Side-chain substitutions in a minibinder against a HEPN domain-containing protein

The target was a HEPN domain-containing protein, represented by this sequence: MDNPYERLAHAIILQAVKDYRKACKRLKCNPQSEAAHRYFISCQKFFLSEWFKEITDTDGEHLLKKLNEEVGRIDS

The starting minibinder, of 70 residues, had this sequence: SRLLRLIREILESRAREHPGEVTAESKRAAAEQLARLFRERGYPISVPILEALIEESLEAVLAAVRRRAQ

In silico complex, binder last:
């Protein structure tokens, strides 16, 4: 990971993961939050987008599945 | 990829304009350009957050630009 542009892209992906986790927590606490719901949808769209495929070899659908499993475990 | 090329062009353009030092203005401008690209692609990343992420990368790009200039 010596390419600063790939490093930046990776950091942005990690930020999107953090934003998704935060939105999920907010929706658990306040299911009526329009802002949290909007971020939830936006992050899903990003992970599934052609953009995501252009900046990483990570499978966005698989990543989203793992994140949803993580959130479900935390729910307990 | 086309998007990685766009990211490179934005960061290198800013590094060339200010080769001596990364300025707050340069970081904010780059962050605003990239945030527009991500928003158009569905992810409204916060500009202050993106600015912080860019700071480390822009320093590395600046160092690379300096090496090529010398």
């Amino acid at each position: 990971m010596d390419n600063p542009y790939e490093r930046l892209a990776h950091a942005i992906i990690l930020q999107a993961v953090k934003d998704y986790r935060k939105a999920c927590k907010r929706l658990k606490c306040n299911p009526q939050s329009e802002a949290a719901h909007r971020y939830f949808i936006s992050c899903q769209k990003f992970f599934l987008s052609e953009w995501f495929k252009e900046i990483t070899d990570t499978d966005g659908e698989h990543l989203l599945k793992k994140l949803n499993e993580e959130v479900g475990r935390i729910d307990s | 990829s086309r998007l990685l090329r766009l990211i490179r062009e934005i960061l290198e353009s800013r590094a060339r304009e200010h080769p001596g030092e990364v300025t707050a203005e340069s970081k904010r401008a780059a962050a605003e350009q990239l945030a527009r690209l991500f928003r158009e692609r569905g992810y409204p990343i916060s500009v202050p957050i993106l600015e912080a992420l860019i700071e480390e990368s822009l320093e590395a790009v600046l160092a690379a630009v300096r090496r090529r200039a010398q």

All structures and changes in binding described here were computed, and none was measured.

The first trial introduced Leu53Phe into helix 3 of the starting design, the initial reference, and was predicted to be deleterious. Leucine had rested against target Ala11 and Ile12. The variant could not be placed reliably on the target, so a poor fit of the larger ring was only a possible explanation.

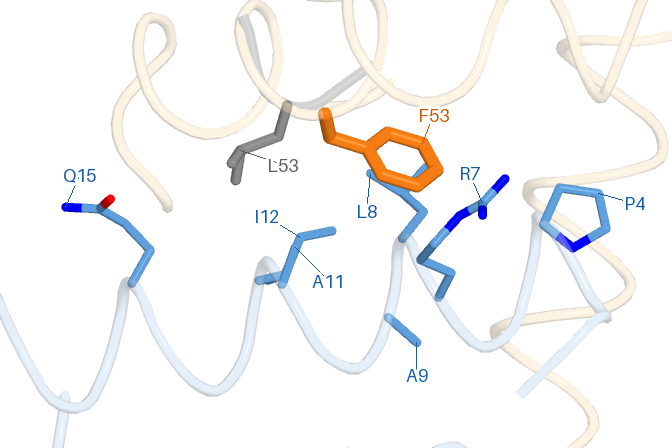
Leu53Phe, with the variant laid onto the earlier pose, showing the old side chain in gray, the new one in orange and target residues, including Ala11 and Ile12, in blue. Here and below, any dashes link polar atoms that lie close in one sampled model; the text goes by what most predictions agree on, which may be fewer bonds.

Tyr43His, in the loop between binder helices 2 and 3, was predicted to be strongly deleterious. Tyrosine had lain against target Ile12, Ala16, Asp19, Cys43 and Phe46, forming hydrogen bonds with Asp19 and the backbone of Ala16. No dependable binding mode emerged for histidine, whose smaller ring probably could not combine the same packing with the reach of the phenolic hydroxyl.

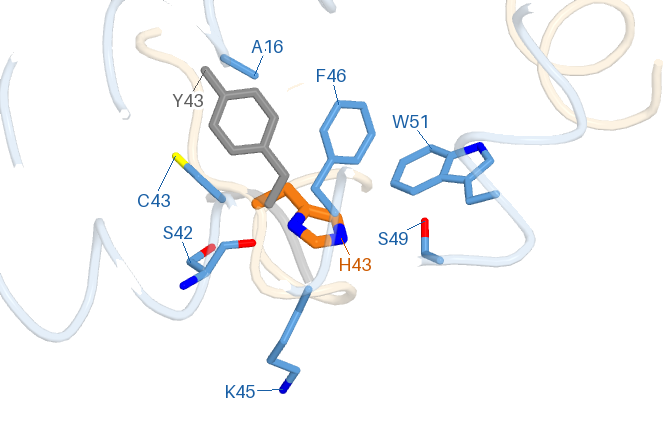
Tyr43His among target residues including Ala16, Cys43, Phe46 and Trp51.

In helix 1, Leu11Met was predicted to be neutral and was not retained. Both side chains touched target Tyr5, suggesting that either hydrophobic residue could cover this part of the ring.

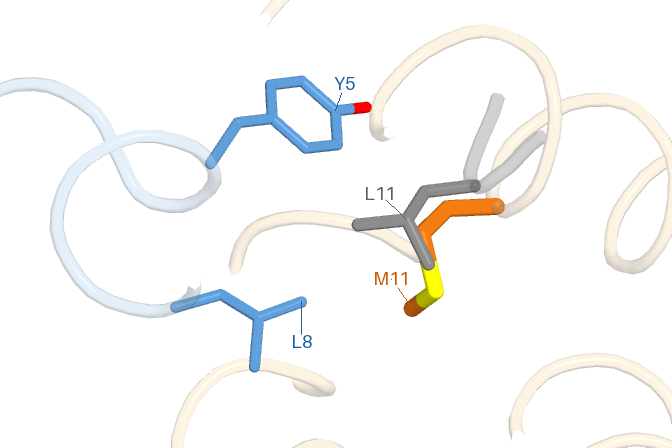
Leu11Met beside target Tyr5 and Leu8.

For Leu50Pro, in helix 3, the predicted effect was strongly deleterious. Leucine had contacted target Ile12, whereas the position of the variant on the target was uncertain. Proline lacks the amide hydrogen needed for helical hydrogen bonding, so it may have distorted the helix as well as removing a hydrophobic contact.

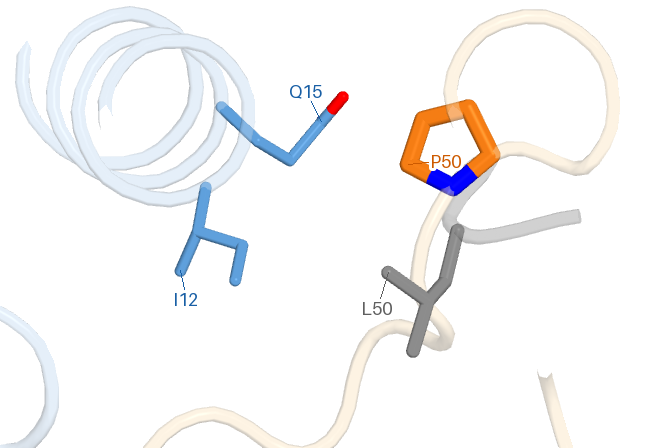
Leu50Pro with target Ile12 and Gln15.

The helix 1 substitution Arg8Phe was predicted to be deleterious. Phenylalanine kept the arginine's contact with target Tyr5 and also reached target Leu8, while the backbone of binder Gly42 gained a hydrogen bond to target Ser42. However, binder Tyr43 and Ile45 parted from target Ile12, and binder Val61 from target Tyr5. The local gain appeared to come at the expense of fit elsewhere.

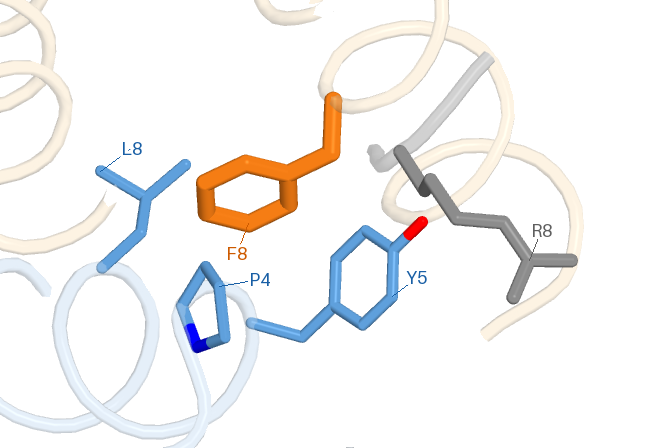
Arg8Phe near target Pro4, Tyr5 and Leu8.

Ile49Gln, in helix 3, was predicted to be neutral, leaving the reference unchanged. Glutamine lay against target Gln15 as isoleucine had, which suggested that this polar neighbour did not require a hydrophobic partner.

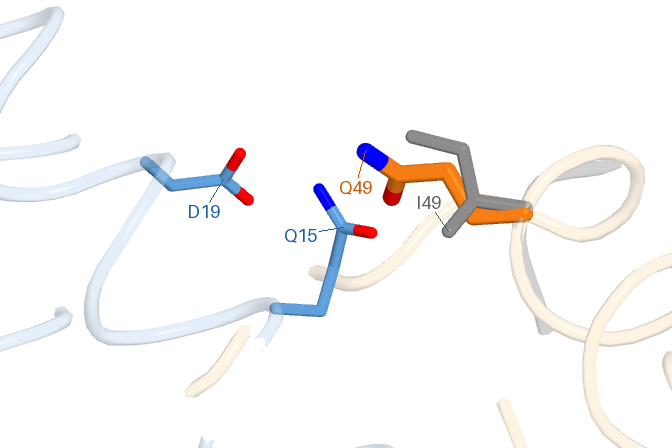
Ile49Gln alongside target Gln15 and Asp19.

A trial of Tyr43Gln returned to the loop and was predicted to be strongly deleterious. No reliable complex was obtained to show what became of the tyrosine's packing and its hydrogen bonds to target Ala16 and Asp19. Together with the histidine result, this implied that hydrogen-bonding ability alone could not replace a large aromatic ring tipped with a hydroxyl.

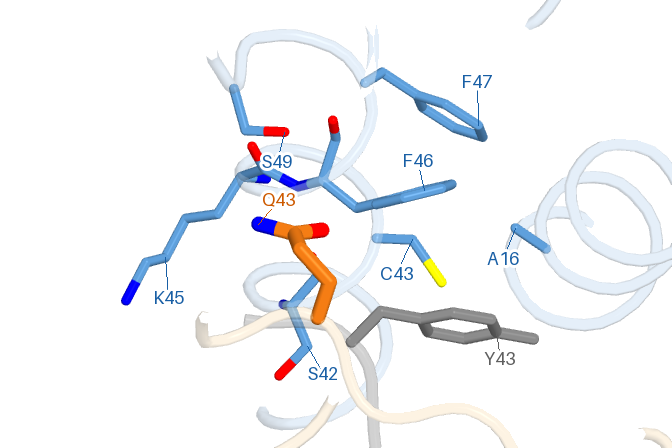
Tyr43Gln, with the variant laid onto the earlier pose, near target residues including Ala16, Cys43 and Phe46.

Leu3Gly, near the beginning of helix 1, was predicted to be strongly beneficial, and the variant became the reference. Leucine had touched target Trp51 and Ile55, while glycine made a backbone-to-backbone hydrogen bond with target Glu54. Binder Leu6 now met target Trp51, and binder Leu4 and Phe38 met target Ile55, although binder Pro44 lost contact with target Ser42. Removing the side chain probably let the backbone approach the target while other residues took over the hydrophobic surface.

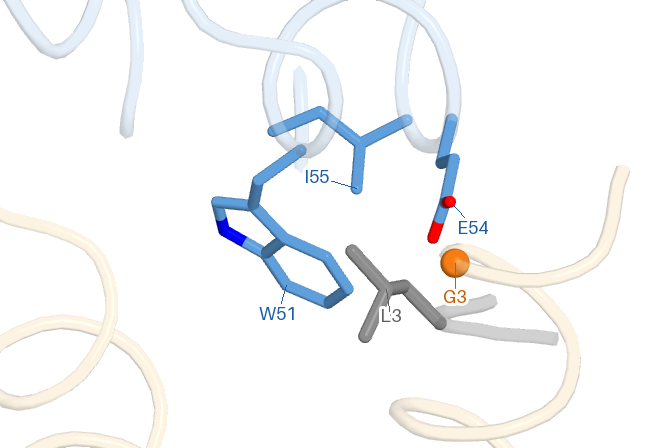
Leu3Gly with target Trp51, Glu54 and Ile55.

On this background, the adjacent substitution Leu4Gly was predicted to be deleterious. Leucine had packed against target Glu6 and Ile55 and shared a backbone hydrogen bond with target Glu54. Glycine only grazed target Tyr5, and binder Ile45 lost contact with target Gln15. Unlike its neighbour, this leucine apparently supplied packing that other residues did not replace.

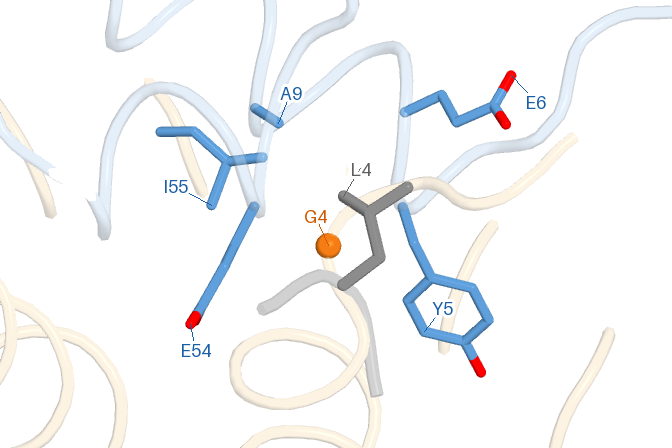
Leu4Gly among target Tyr5, Glu6, Ala9, Glu54 and Ile55.

Ile54Val, in helix 3, was predicted to be beneficial and was carried forward with Leu3Gly. Valine preserved the contact with target Leu8, and binder Ser57 gained one with target Pro4. Shortening the branched side chain by a carbon may have allowed the helix to settle more closely without giving up hydrophobic packing.

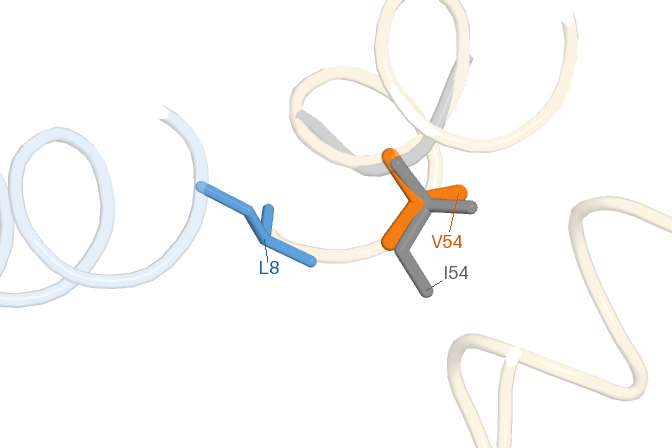
Ile54Val next to target Leu8.

Against the new reference, Arg8Glu was predicted to be neutral and was not kept. Glutamate, like arginine, rested on target Tyr5. Binder Ile7 picked up a contact with that ring, while binder Tyr43 lost one with target Cys43. Tolerance of the reversal suggested that charge mattered little at this helix 1 position.

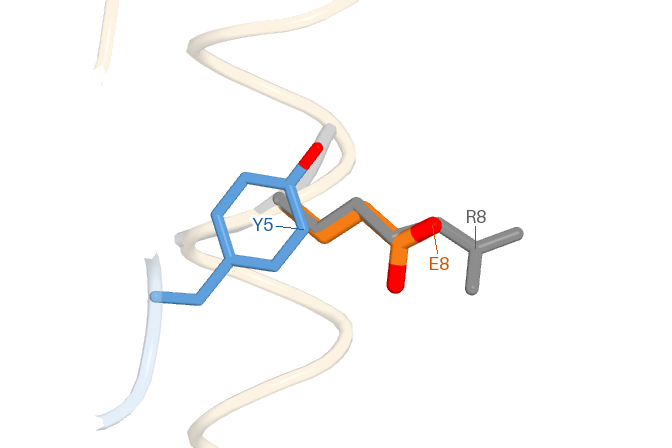
Arg8Glu beside target Tyr5.

In helix 2, Arg41Phe was predicted to be deleterious. Both residues contacted target Trp51, but binder Ser57 no longer reached target Pro4. A flexible, cationic side chain may have suited the indole better than a rigid ring did, though the contacts did not establish this.

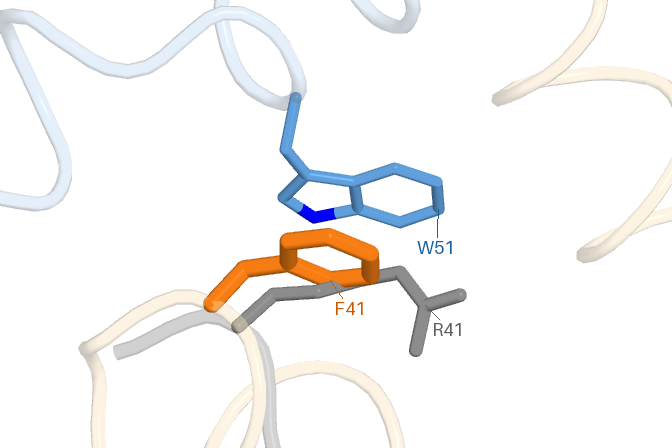
Arg41Phe with target Trp51.

Leu34Val, also in helix 2, had a neutral predicted effect, and the reference stood. Leucine had only brushed target Leu8, and valine was similarly marginal near target Ile12, consistent with a minor role at the interface.

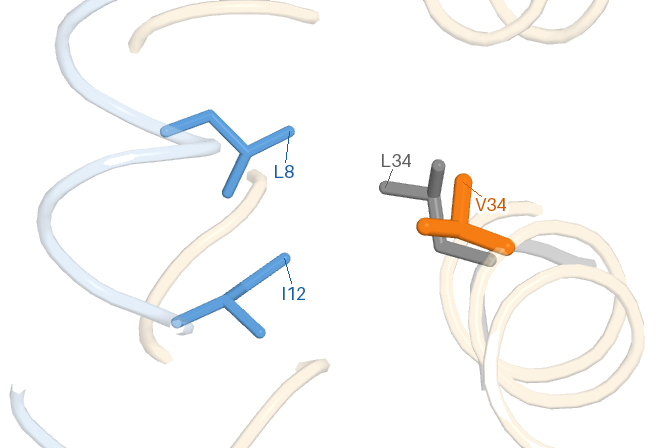
Leu34Val near target Leu8 and Ile12.

The loop substitution Ile45Leu was predicted to be deleterious. Isoleucine had spanned target Ile12 and Gln15, whereas leucine reached only Ile12. Binder Tyr43 also lost its contact with target Ile12 and its hydrogen bond to the backbone of target Ala16, and binder Ser57 separated from target Pro4. Because the two side chains are isomers, shape was the likely cause, with the β-branched residue perhaps helping to position the nearby tyrosine.

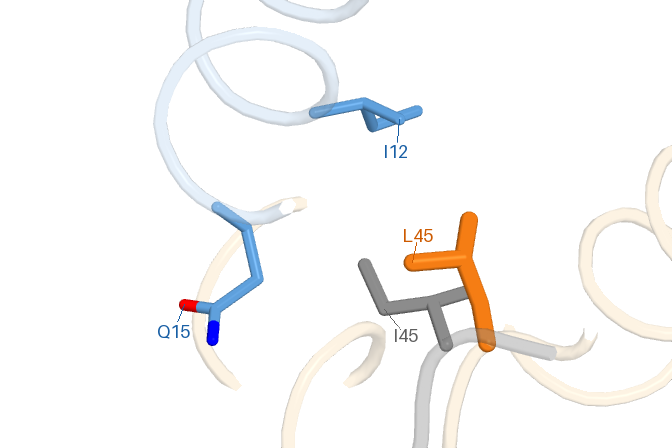
Ile45Leu alongside target Ile12 and Gln15.

Arg8Lys was predicted to be neutral and was not adopted. Lysine maintained the contact with target Tyr5, although that between binder Ser57 and target Pro4 disappeared. Arginine, glutamate and lysine all carry a charge on a flexible aliphatic stem, which this position seemed to accommodate better than the ring of phenylalanine.

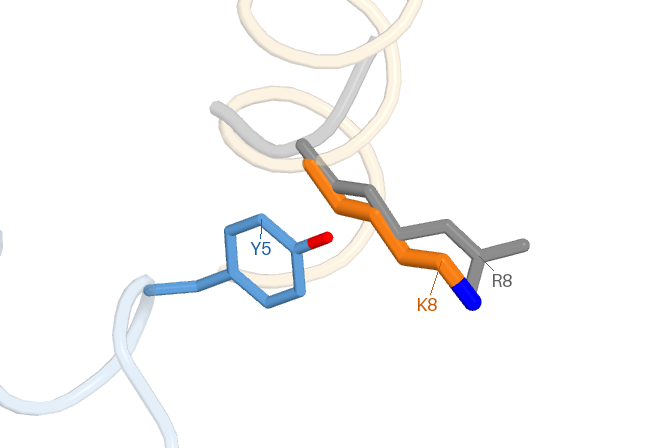
Arg8Lys next to target Tyr5.

Val61Ala, in helix 3, was predicted to be beneficial and joined Leu3Gly+Ile54Val in the reference. Valine had packed against target Tyr5, whereas alanine formed a hydrogen bond to it through the binder backbone. Binder Glu56 also gained contact with target Pro4. The smaller side chain plausibly gave the tyrosine access to the main chain, and alanine's high helix propensity may have helped.

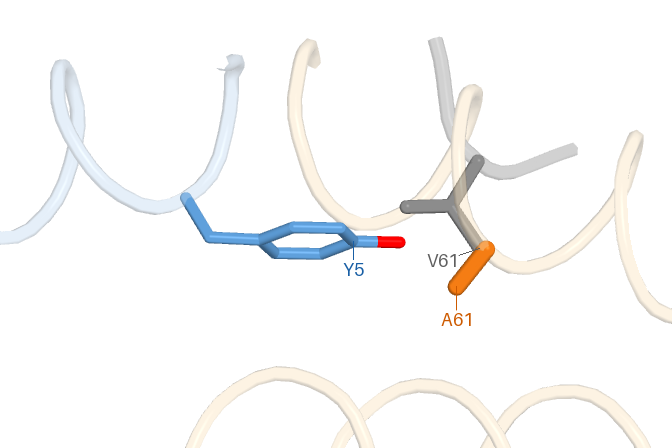
Val61Ala beside target Tyr5.

One helical turn away, Ser57Trp was predicted to be strongly deleterious. Tryptophan retained the serine's contacts with target Tyr5 and Leu8, and both touched target Pro4 and hydrogen-bonded to its backbone. Binder Glu12 also gained a hydrogen bond to target Tyr5. Yet binder Ile7, Ile45 and Glu56 lost their respective contacts with target Trp51, Ile12 and Pro4. These scattered losses suggested that the bulky indole shifted the binder out of its better fit.

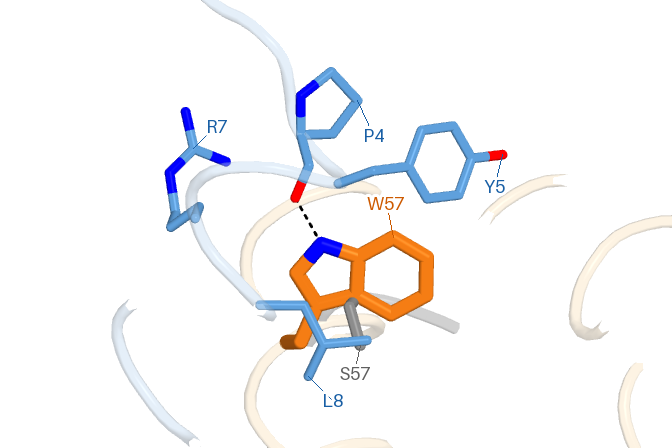
Ser57Trp, with the old binder laid onto the new pose, among target Pro4, Tyr5, Arg7 and Leu8.

For Leu50Phe, in the same helix, the predicted effect was deleterious. Phenylalanine still met target Ile12, but binder Tyr43 no longer did, and binder Ile7 and Val54 parted from target Trp51 and Leu8, respectively. The larger ring probably crowded a site already well filled by leucine.

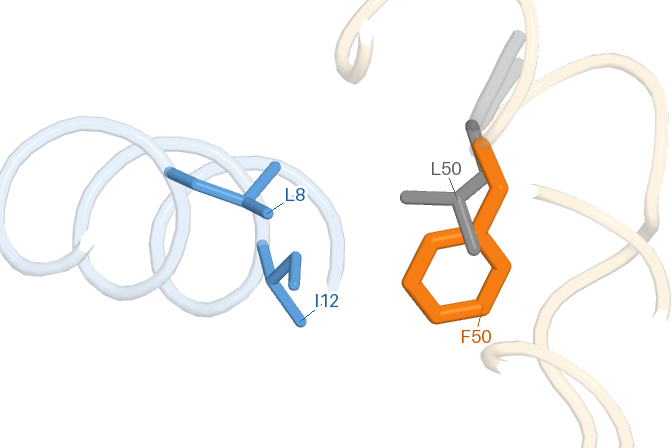
Leu50Phe with target Leu8 and Ile12.

The best design overall was Leu3Gly+Ile54Val+Val61Ala. Its interface was modelled with confidence, and the combined substitutions were predicted to be strongly beneficial relative to the starting design.

Its sequence was: SRGLRLIREILESRAREHPGEVTAESKRAAAEQLARLFRERGYPISVPILEALVEESLEAALAAVRRRAQ

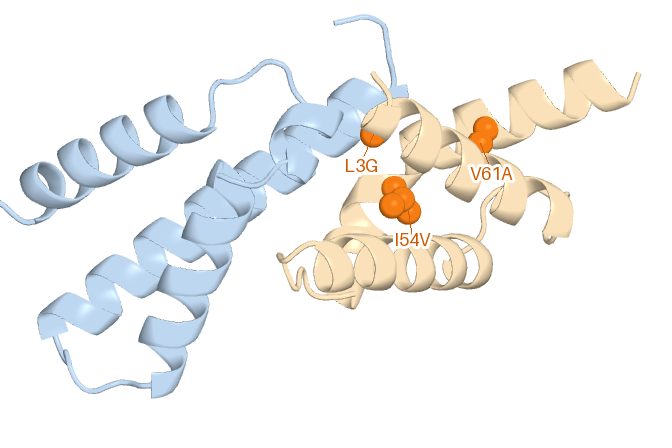
The whole final complex, with the target in pale blue, the binder in pale orange and the Leu3Gly+Ile54Val+Val61Ala positions as orange spheres.

Taken together, the predictions favored a closely fitted, largely hydrophobic interface anchored by binder Tyr43, which packed among target Ile12, Ala16, Cys43 and Phe46 and hydrogen-bonded to target Asp19 and the Ala16 backbone. Around target Ile12, they favored aliphatic binder residues of particular shape: isoleucine at position 45 and leucine at 50 and 53. Binder Leu4 was preferred to glycine against target Glu6 and Ile55, and binder Arg41 to phenylalanine against target Trp51. Binder Phe38 bridged target Ile12, Phe46, Trp51 and Ile55 in the model, although it was never varied.

Small residues were favored where the binder appeared to approach closely: glycine at position 3 beside target Glu54, valine at 54 against target Leu8, and serine at 57 and alanine at 61 near target Tyr5. Binder position 8 accepted flexible side chains of either charge, and positions 11, 34 and 49 tolerated the alternatives tried. The predictions argued against replacing Tyr43, putting proline at position 50, or introducing aromatic bulk at 8, 41, 50, 53 or 57, even where a larger side chain gained contacts of its own.